# An antibody Fv at a helical tyrosine of an Arthrobacter protein

A tyrosine on a helix, surrounded by both nonpolar and charged neighbours, marks this site on a DUF5709 domain-containing protein from Arthrobacter. The binder is an antibody Fv. Every structure and binding effect described here is predicted by computation rather than measured.

Target sequence: MNGDSKLDPSEDFPEDLDGLPADEVSVLNSMVHRQMDAEYVEDGSLDPETEGRNEELRLELDDRDKKSGEAEQRQDRGEHEA

Starting Fv: VH: EVQLVESGGGLIQPGGSLRLSCVVSGFTFSDDLISWIRQAPGKGLEWVSVILLAGETYYADSVKGRFTISRDSSQNTLYLQMNSLRAEDTAVYYCARRYYRRLAWGQGTLVTVSS VL: DIQMTQSPSPLSASVGDRVTITCQASQDINNYVNWYQQKPGKAPKLLIHDADTLQAGVPSRFSGSGSGTDFTFTISSLQPEDIATYYCQQSDSIRTTFGGGTKVEIK

Backbone model:
């Protein structure tokens, strides 16, 4: 996967994001956002596939942020309490 | 559910500057196109500006070069920096979420430009 | 930019009247027109999207039709709470534009 520019709705998209490296998810997210922008500029709205991919990426990125915040809180508490 | 709350309006003299904020609450800020739309007292609705997800910006001709739209995704906040204000910029300024082809509106903030 | 020419403005009608408001787009915009109601001091409220689709929770006396360049918004039987200004919006472009508005008053 490269961070080229956009991800056409007809191109392949991973079935499951949670196993992907963080940099690969970031690249996918950037490509999907560029595709959304192009669709808005050209058509005034989104292709349903592009919208669905964005929702999947949003949920995965939010989940990773939540897990990362929980790990930082546990480490911080342990350092102060230990 | 997405909610939009504008702030930063007030009274300013011609030639002055003012920055408006639109705080978005709800599920996701970074996935929505959010625009500024204004309404002069007793007048119709005028689209002002939009910022795209990848950061490209568009402006109405009436404000181009004077207004700058920006966002801070970490604070779920959209901004409109208004410089070189004129009497004709007097309006209620709304931020509006675009989802597909539909708009959902904030409550608006009043900007009055008067000497 | 796509221009939206809205008429009439203003409009006076009696309770129970059929009210018709039209918008004409400067180019073919398919069915990408929305209709909003705005009461004084309030933000616009979406009533009709995609020319003819009623937004959830909006009373069935409101309707829309049209495609291409000519669009119509109708209130089948005007009610006192329908006093407001109505706007059409083209949603074909991210540079969205609005009709000039129609202020509906009870005579």
């Amino acid at each position: 996967m490269n961070g080229d520019s956009k991800l056409d709705p007809s191109e392949d998209f991973p079935e499951d994001l949670d196993g992907l490296p963080a940099d690969e998810v970031s690249v996918l997210n950037s490509m999907v956002h560029r595709q959304m922008d192009a669709e808005y500029v050209e058509d005034g709205s989104l292709d349903p596939e592009t919208e669905g991919r964005n929702e999947e990426l949003r949920l995965e990125l939010d989940d990773r942020d939540k897990k990362s915040g929980e790990a930082e809180q546990r480490q911080d508490r342990g350092e102060h309490e230990a | 559910e997405v909610q939009l709350v504008e702030s930063g309006g007030g009274l300013i003299q011609p030639g002055g500057s003012l920055r408006l904020s639109c705080v978005v609450s709800g599920f996701t800020f970074s996935d929505d196109l959010i625009s500024w739309i204004r309404q002069a007292p007793g007048k119709g609705l005028e689209w002002v500006s939009v910022i795209l997800l990848a950061g490209e910006t568009y402006y109405a001709d009436s404000v181009k070069g004077r207004f700058t739209i920006s966002r801070d995704s970490s604070q779920n906040t959209l901004y409109l920096q208004m410089n070189s204000l004129r009497a004709e910029d007097t309006a209620v300024y709304y931020c509006a979420r675009r989802y597909y082809r539909r708009l959902a509106w904030g409550q608006g903030t009043l900007v009055t430009v008067s000497s | 930019d796509i221009q939206m020419t809205q008429s009439p403005s203003p409009l006076s009608a009696s309770v129970g009247d059929r009210v018709t408001i039209t918008c004409q787009a400067s180019q073919d915009i398919n069915n990408y027109v929305n209709w909003y109601q705005q009461k004084p001091g309030k933000a616009p409220k979406l009533l009709i999207h995609d020319a003819d689709t009623l937004q959830a929770g909006v009373p069935s006396r409101f309707s829309g039709s049209g495609s291409g360049t000519d669009f119509t918004f109708t209130i089948s039987s005007l009610q006192p709470e329908d006093i407001a200004t109505y706007y059409c919006q083209q949603s074909d472009s991210i540079r969205t534009t609005f009709g000039g508005g129609t202020k509906v008053e009870i005579k």

Binder residues carry the prefix H: (heavy chain) or L: (light chain) and are numbered sequentially along each chain, not by an antibody scheme. Residues without a prefix belong to the target.

In the starting model, the tyrosine, Y40, meets H:L33 of CDR-H1 and L:I94 of CDR-L3. CDR-H2 lies against H33, M36, D37 and V41, while H:T28 and H:D31 engage R58. CDR-H3 reaches E51 and the stretch from D43 to S45. Each variant is built on the running best and compared with it.

## CDR-H3 and the neighbours of Y40

H:Y99K gives a predicted gain and becomes the running best. The CDR-H3 tyrosine rests against E51 and hydrogen-bonds to it, whereas the lysine only grazes it. Elsewhere, L:I94 picks up V41 and H:D31 loses a hydrogen bond to H33. A positive charge may suit this acidic region even without a close pairing.

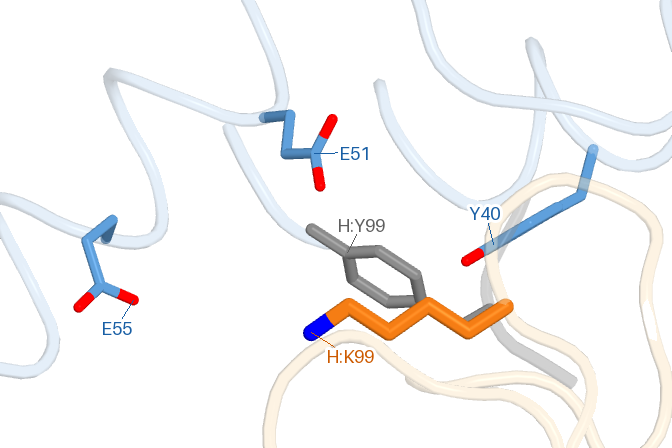
H:Y99K near Y40, E51 and E55, with the old side chain gray, the new one orange and target residues blue. Each close-up shows one of several predicted models, with close polar atoms joined by dashes; the text counts only contacts that most of the models share.

With H:L33D + L:I94L, predicted affinity falls steeply. Both original residues touch Y40, the isoleucine also V41, and the variant cannot be placed reliably. A carboxylate is a poor substitute for leucine against an aromatic ring, though the light-chain change may contribute too.

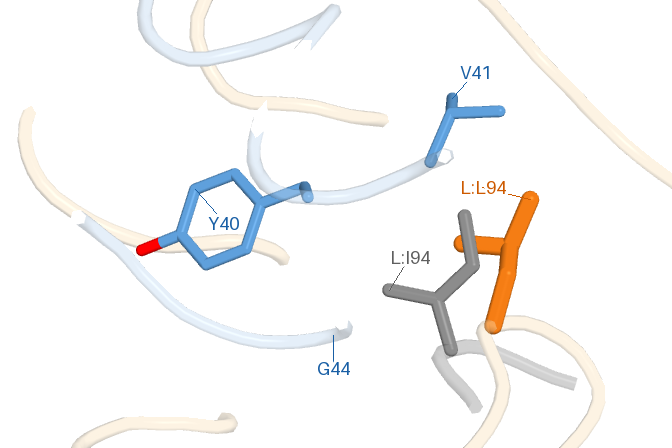
L:I94L overlaid on the earlier pose, with Y40, V41 and G44.

H:R101H is expected to reduce affinity. The CDR-H3 arginine lies along G44 and S45 and hydrogen-bonds to the D43 backbone. Histidine keeps only S45, probably because it is too short, and the return of the bond from H:D31 to H33 does not compensate.

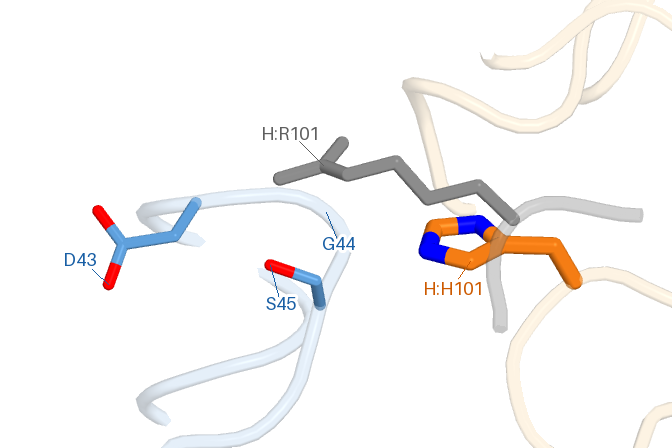
H:R101H beside D43, G44 and S45.

## The helix face around D37

H:L53T + H:K99S brings a large predicted loss. In CDR-H2, threonine retains the leucine's H33 contact and backbone hydrogen bond to D37 but misses M36. Serine gives up the faint E51 contact, and the Fv settles differently. Lost nonpolar surface and lost charge are both plausible causes.

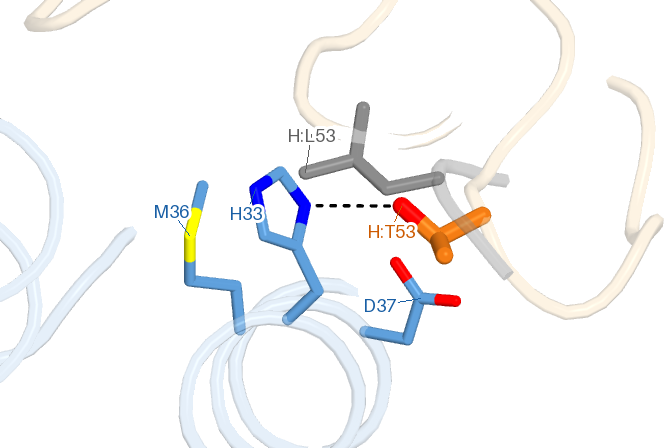
H:L53T with H33, M36 and D37.

Predicted affinity also drops sharply for H:T28S + H:L33N, which has no dependable bound model. H:T28 only brushes R58 in the running best, so suspicion falls more on the polar amide replacing the leucine at Y40.

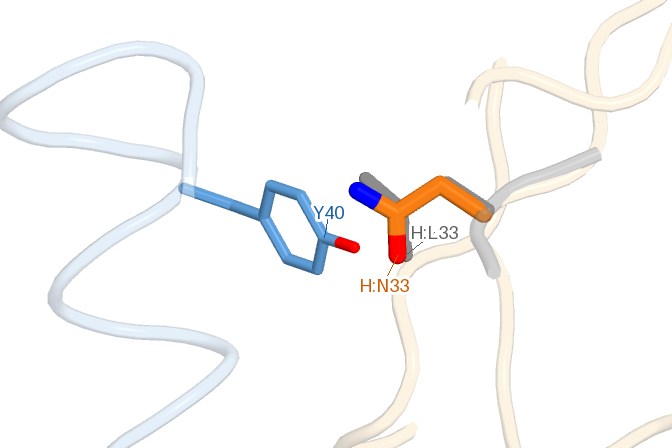
H:L33N overlaid on the earlier pose, next to Y40.

For H:S30V + H:L52V, the result is a predicted loss. At the rim of CDR-H1, H:S30 skims H33 and R58, and valine skims only H33. H:V52 touches D37 just as leucine does, so the contacts explain little.

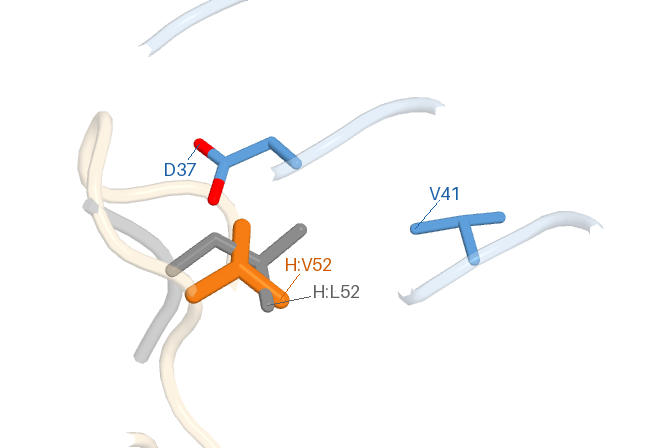
H:L52V beside D37 and V41.

H:D32Y + H:R98I is expected to reduce affinity greatly. H:D32 has only a marginal contact with Y40, but H:R98 donates a hydrogen bond to the G44 backbone, which an isoleucine side chain cannot do. That may be the cost, although the variant's placement is too uncertain to tell.

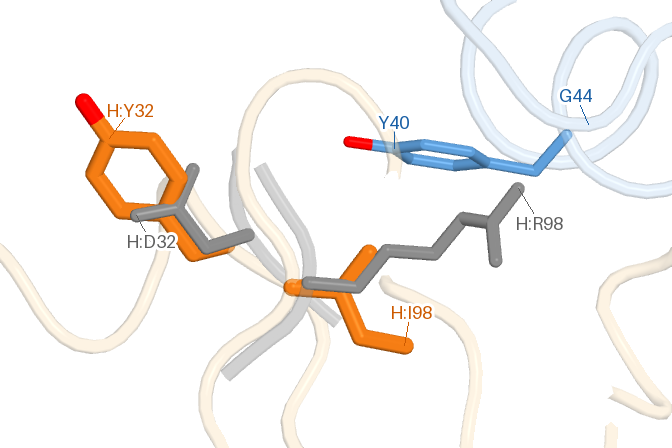
H:R98I and H:D32Y overlaid on the earlier pose, with Y40 and G44.

A large predicted loss follows H:S30D + H:L53K, again without a trustworthy pose. Aspartate near R58 and lysine near D37 look complementary on paper. Yet the H:L53 side chain covers H33 and M36, and its hydrogen bond to D37 comes from the backbone, so a charge here probably spoils a nonpolar contact.

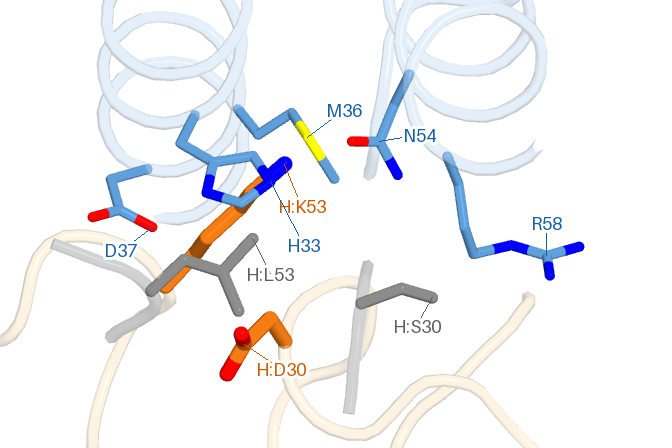
H:L53K and H:S30D overlaid on the earlier pose, with H33, M36, D37, N54 and R58.

## The flanks at E51 and R58

H:L33G + H:Y100F lowers predicted affinity substantially, leaving the binding mode unresolved. Glycine removes the side chain that meets Y40. Phenylalanine removes the hydroxyl from H:Y100, which lies against E51 and hydrogen-bonds to it. This pair cannot separate the two effects.

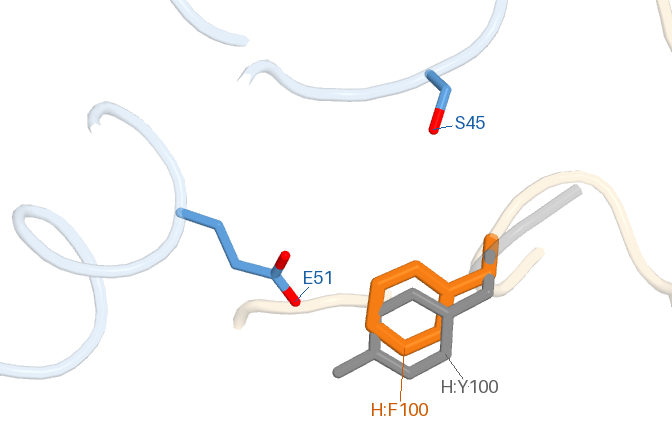
H:Y100F overlaid on the earlier pose, near S45 and E51.

H:D31N + H:L52V produces a large predicted loss. In the running best, H:D31 sits loosely by M36, Y40 and N54; asparagine is similarly loose by H33, M36, N54 and R58. Valine again keeps D37. Removing a negative charge near R58 may add to any cost of the valine, but the contacts show no clear cause.

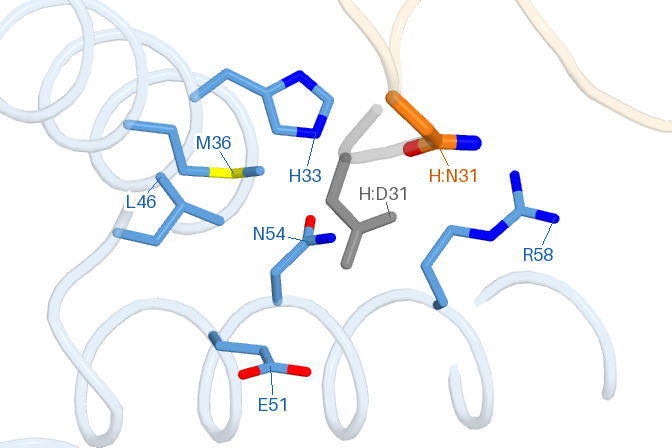
H:D31N among H33, M36, L46, E51, N54 and R58.

H:D32F + H:Y100D is expected to enhance affinity, and both mutations are carried forward. H:F32 merely grazes Y40, as the aspartate does. H:D100 abandons the tyrosine's E51 interactions and finds no lasting partner, while H:A54 gains contact with R34. These changes hardly explain the outcome, but they suggest that the bond to E51 is dispensable.

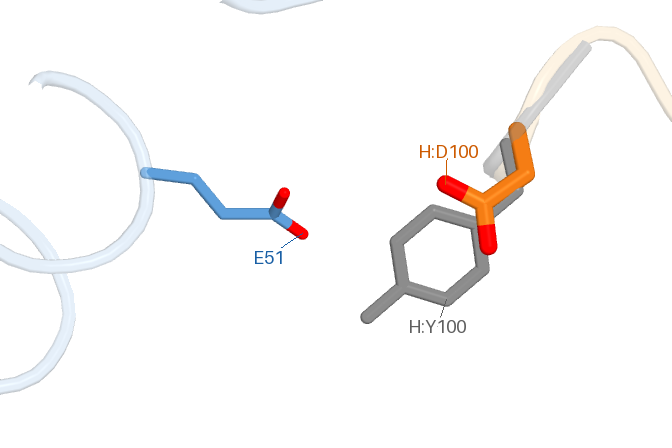
H:Y100D with E51.

Predicted affinity is essentially unchanged by H:T28F + L:I94V, so the running best stands. H:T28 now rests on R58, and phenylalanine does likewise. The smaller valine keeps V41 but loses Y40, while H:D31 gains a backbone hydrogen bond to Y40. Small effects may be cancelling.

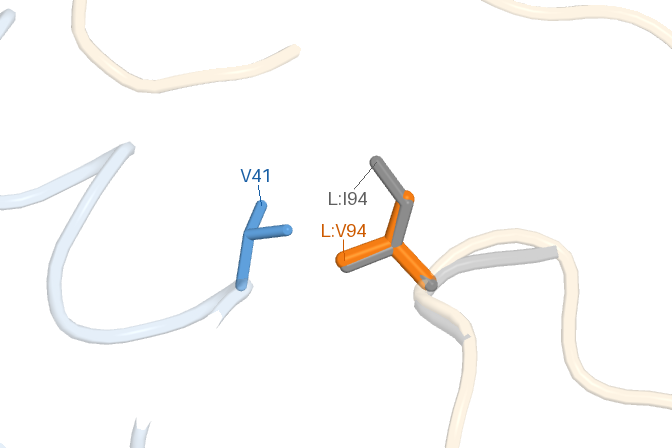
L:I94V beside V41, with the old binder overlaid on the new pose.

## The helix from H33 to V41

With H:L53F + L:I94F, predicted affinity rises, making this the running best. H:F53 preserves the contacts with H33, M36 and D37 and extends to Y40. L:F94 covers Y40 and V41 as isoleucine does, and H:A54 adds H33. Broad rings plausibly bury more of the helix face, though neither mutation can be credited alone.

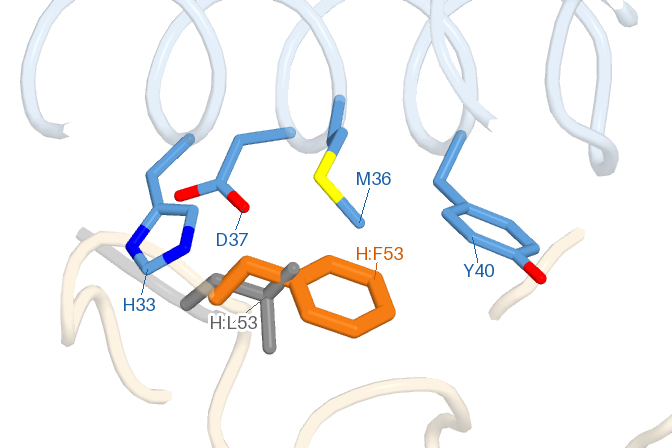
H:L53F against H33, M36, D37 and Y40.

H:F53A + H:Y58H causes a large predicted loss, and no convincing complex emerges. Alanine removes the ring spanning H33, M36 and Y40. That seems the likelier cause, since H:Y58 of CDR-H2 makes only glancing contact with V41.

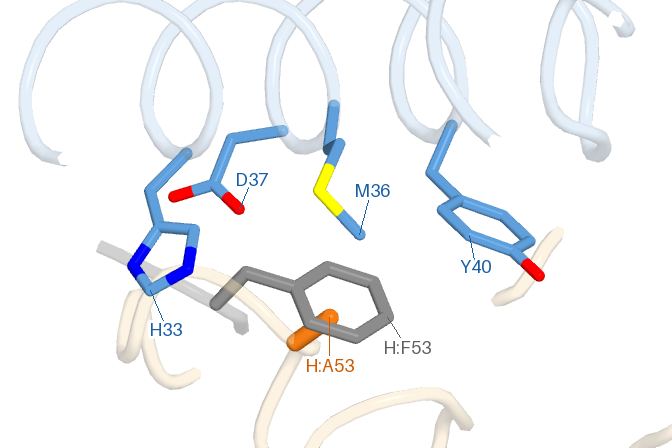
H:F53A overlaid on the earlier pose, with H33, M36, D37 and Y40.

H:L52I alone is expected to reduce affinity markedly. Isoleucine still touches D37, but nearby H:A54 loses H33. Like valine in the earlier variants, isoleucine branches at the beta carbon, which may disturb the way CDR-H2 sits on the helix.

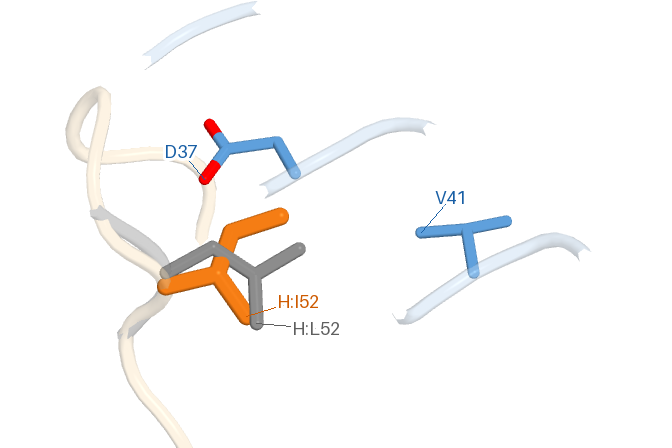
H:L52I beside D37 and V41.

Predicted affinity falls a long way with H:L33M + H:A54G. Methionine maintains the Y40 contact. Glycine keeps the backbone hydrogen bond to D37 but lacks the methyl group that meets H33 and R34, and H:R101 loses a hydrogen bond to S45. The missing methyl and a more flexible loop may matter, as may methionine's different shape.

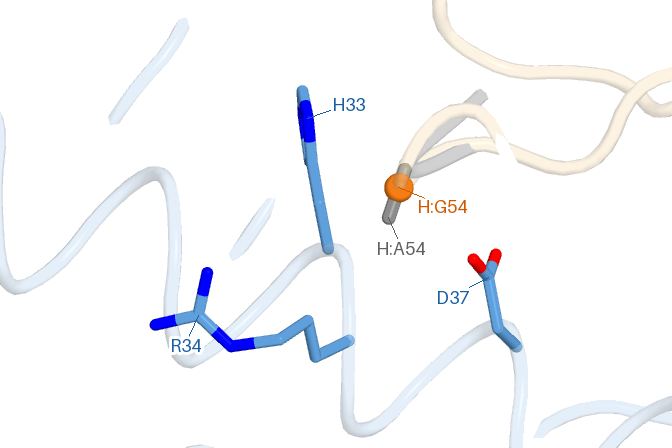
H:A54G with H33, R34 and D37.

H:D31I + H:L33G gives a large predicted loss. By now H:D31 forms a salt bridge with R58 and a hydrogen bond to N54; isoleucine makes neither, and glycine scarcely reaches Y40. The Fv repositions, bringing H:F32 to L46 and both H:L52 and H:R98 to Y40. These contacts apparently cannot offset the damage, which also separates H:T28 from R58, H:F53 from Y40 and H:R98 from G44.

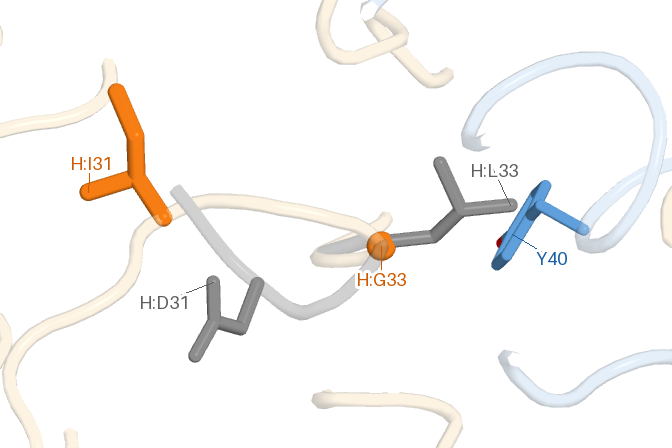
H:D31I and H:L33G with Y40, the old binder overlaid on the new pose.

## What the site asks of a binder

The best design overall carries H:D32F + H:L53F + H:Y99K + H:Y100D + L:I94F. Its modelled interface is confident, and its predicted affinity is far above that of the starting Fv.

Final Fv: VH: EVQLVESGGGLIQPGGSLRLSCVVSGFTFSDFLISWIRQAPGKGLEWVSVILFAGETYYADSVKGRFTISRDSSQNTLYLQMNSLRAEDTAVYYCARRKDRRLAWGQGTLVTVSS VL: DIQMTQSPSPLSASVGDRVTITCQASQDINNYVNWYQQKPGKAPKLLIHDADTLQAGVPSRFSGSGSGTDFTFTISSLQPEDIATYYCQQSDSFRTTFGGGTKVEIK

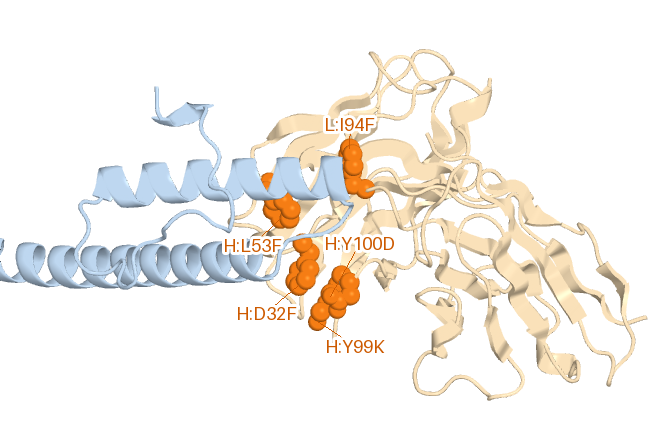
The final complex, with the target pale blue, the binder pale orange and side chains that differ from the start as orange spheres.

The predictions favor a nonpolar enclosure for Y40, built from H:L33, H:F53 and L:F94, that extends over H33, M36 and V41. Along the same helix they favor leucine at H:52 and alanine at H:54, with D37 held by backbone hydrogen bonds from CDR-H2.

At the edges, they favor aspartate at H:31 for N54 and R58, and long hydrogen-bond donors, H:R98 and H:R101, for the stretch from D43 to S45. Lysine is preferred to tyrosine at H:99, and H:F32 with H:D100 is favored as a pair. Hydrogen bonds to E51 appear optional, and H:28 seems to tolerate a ring.

The changes to avoid are beta-branching at H:52, histidine at H:101, small or polar residues at H:33 and H:53, and loss of the H:D31 charge, the H:A54 methyl or the H:R98 side chain. Only the first two rest on single mutations; the others are inferred from paired changes.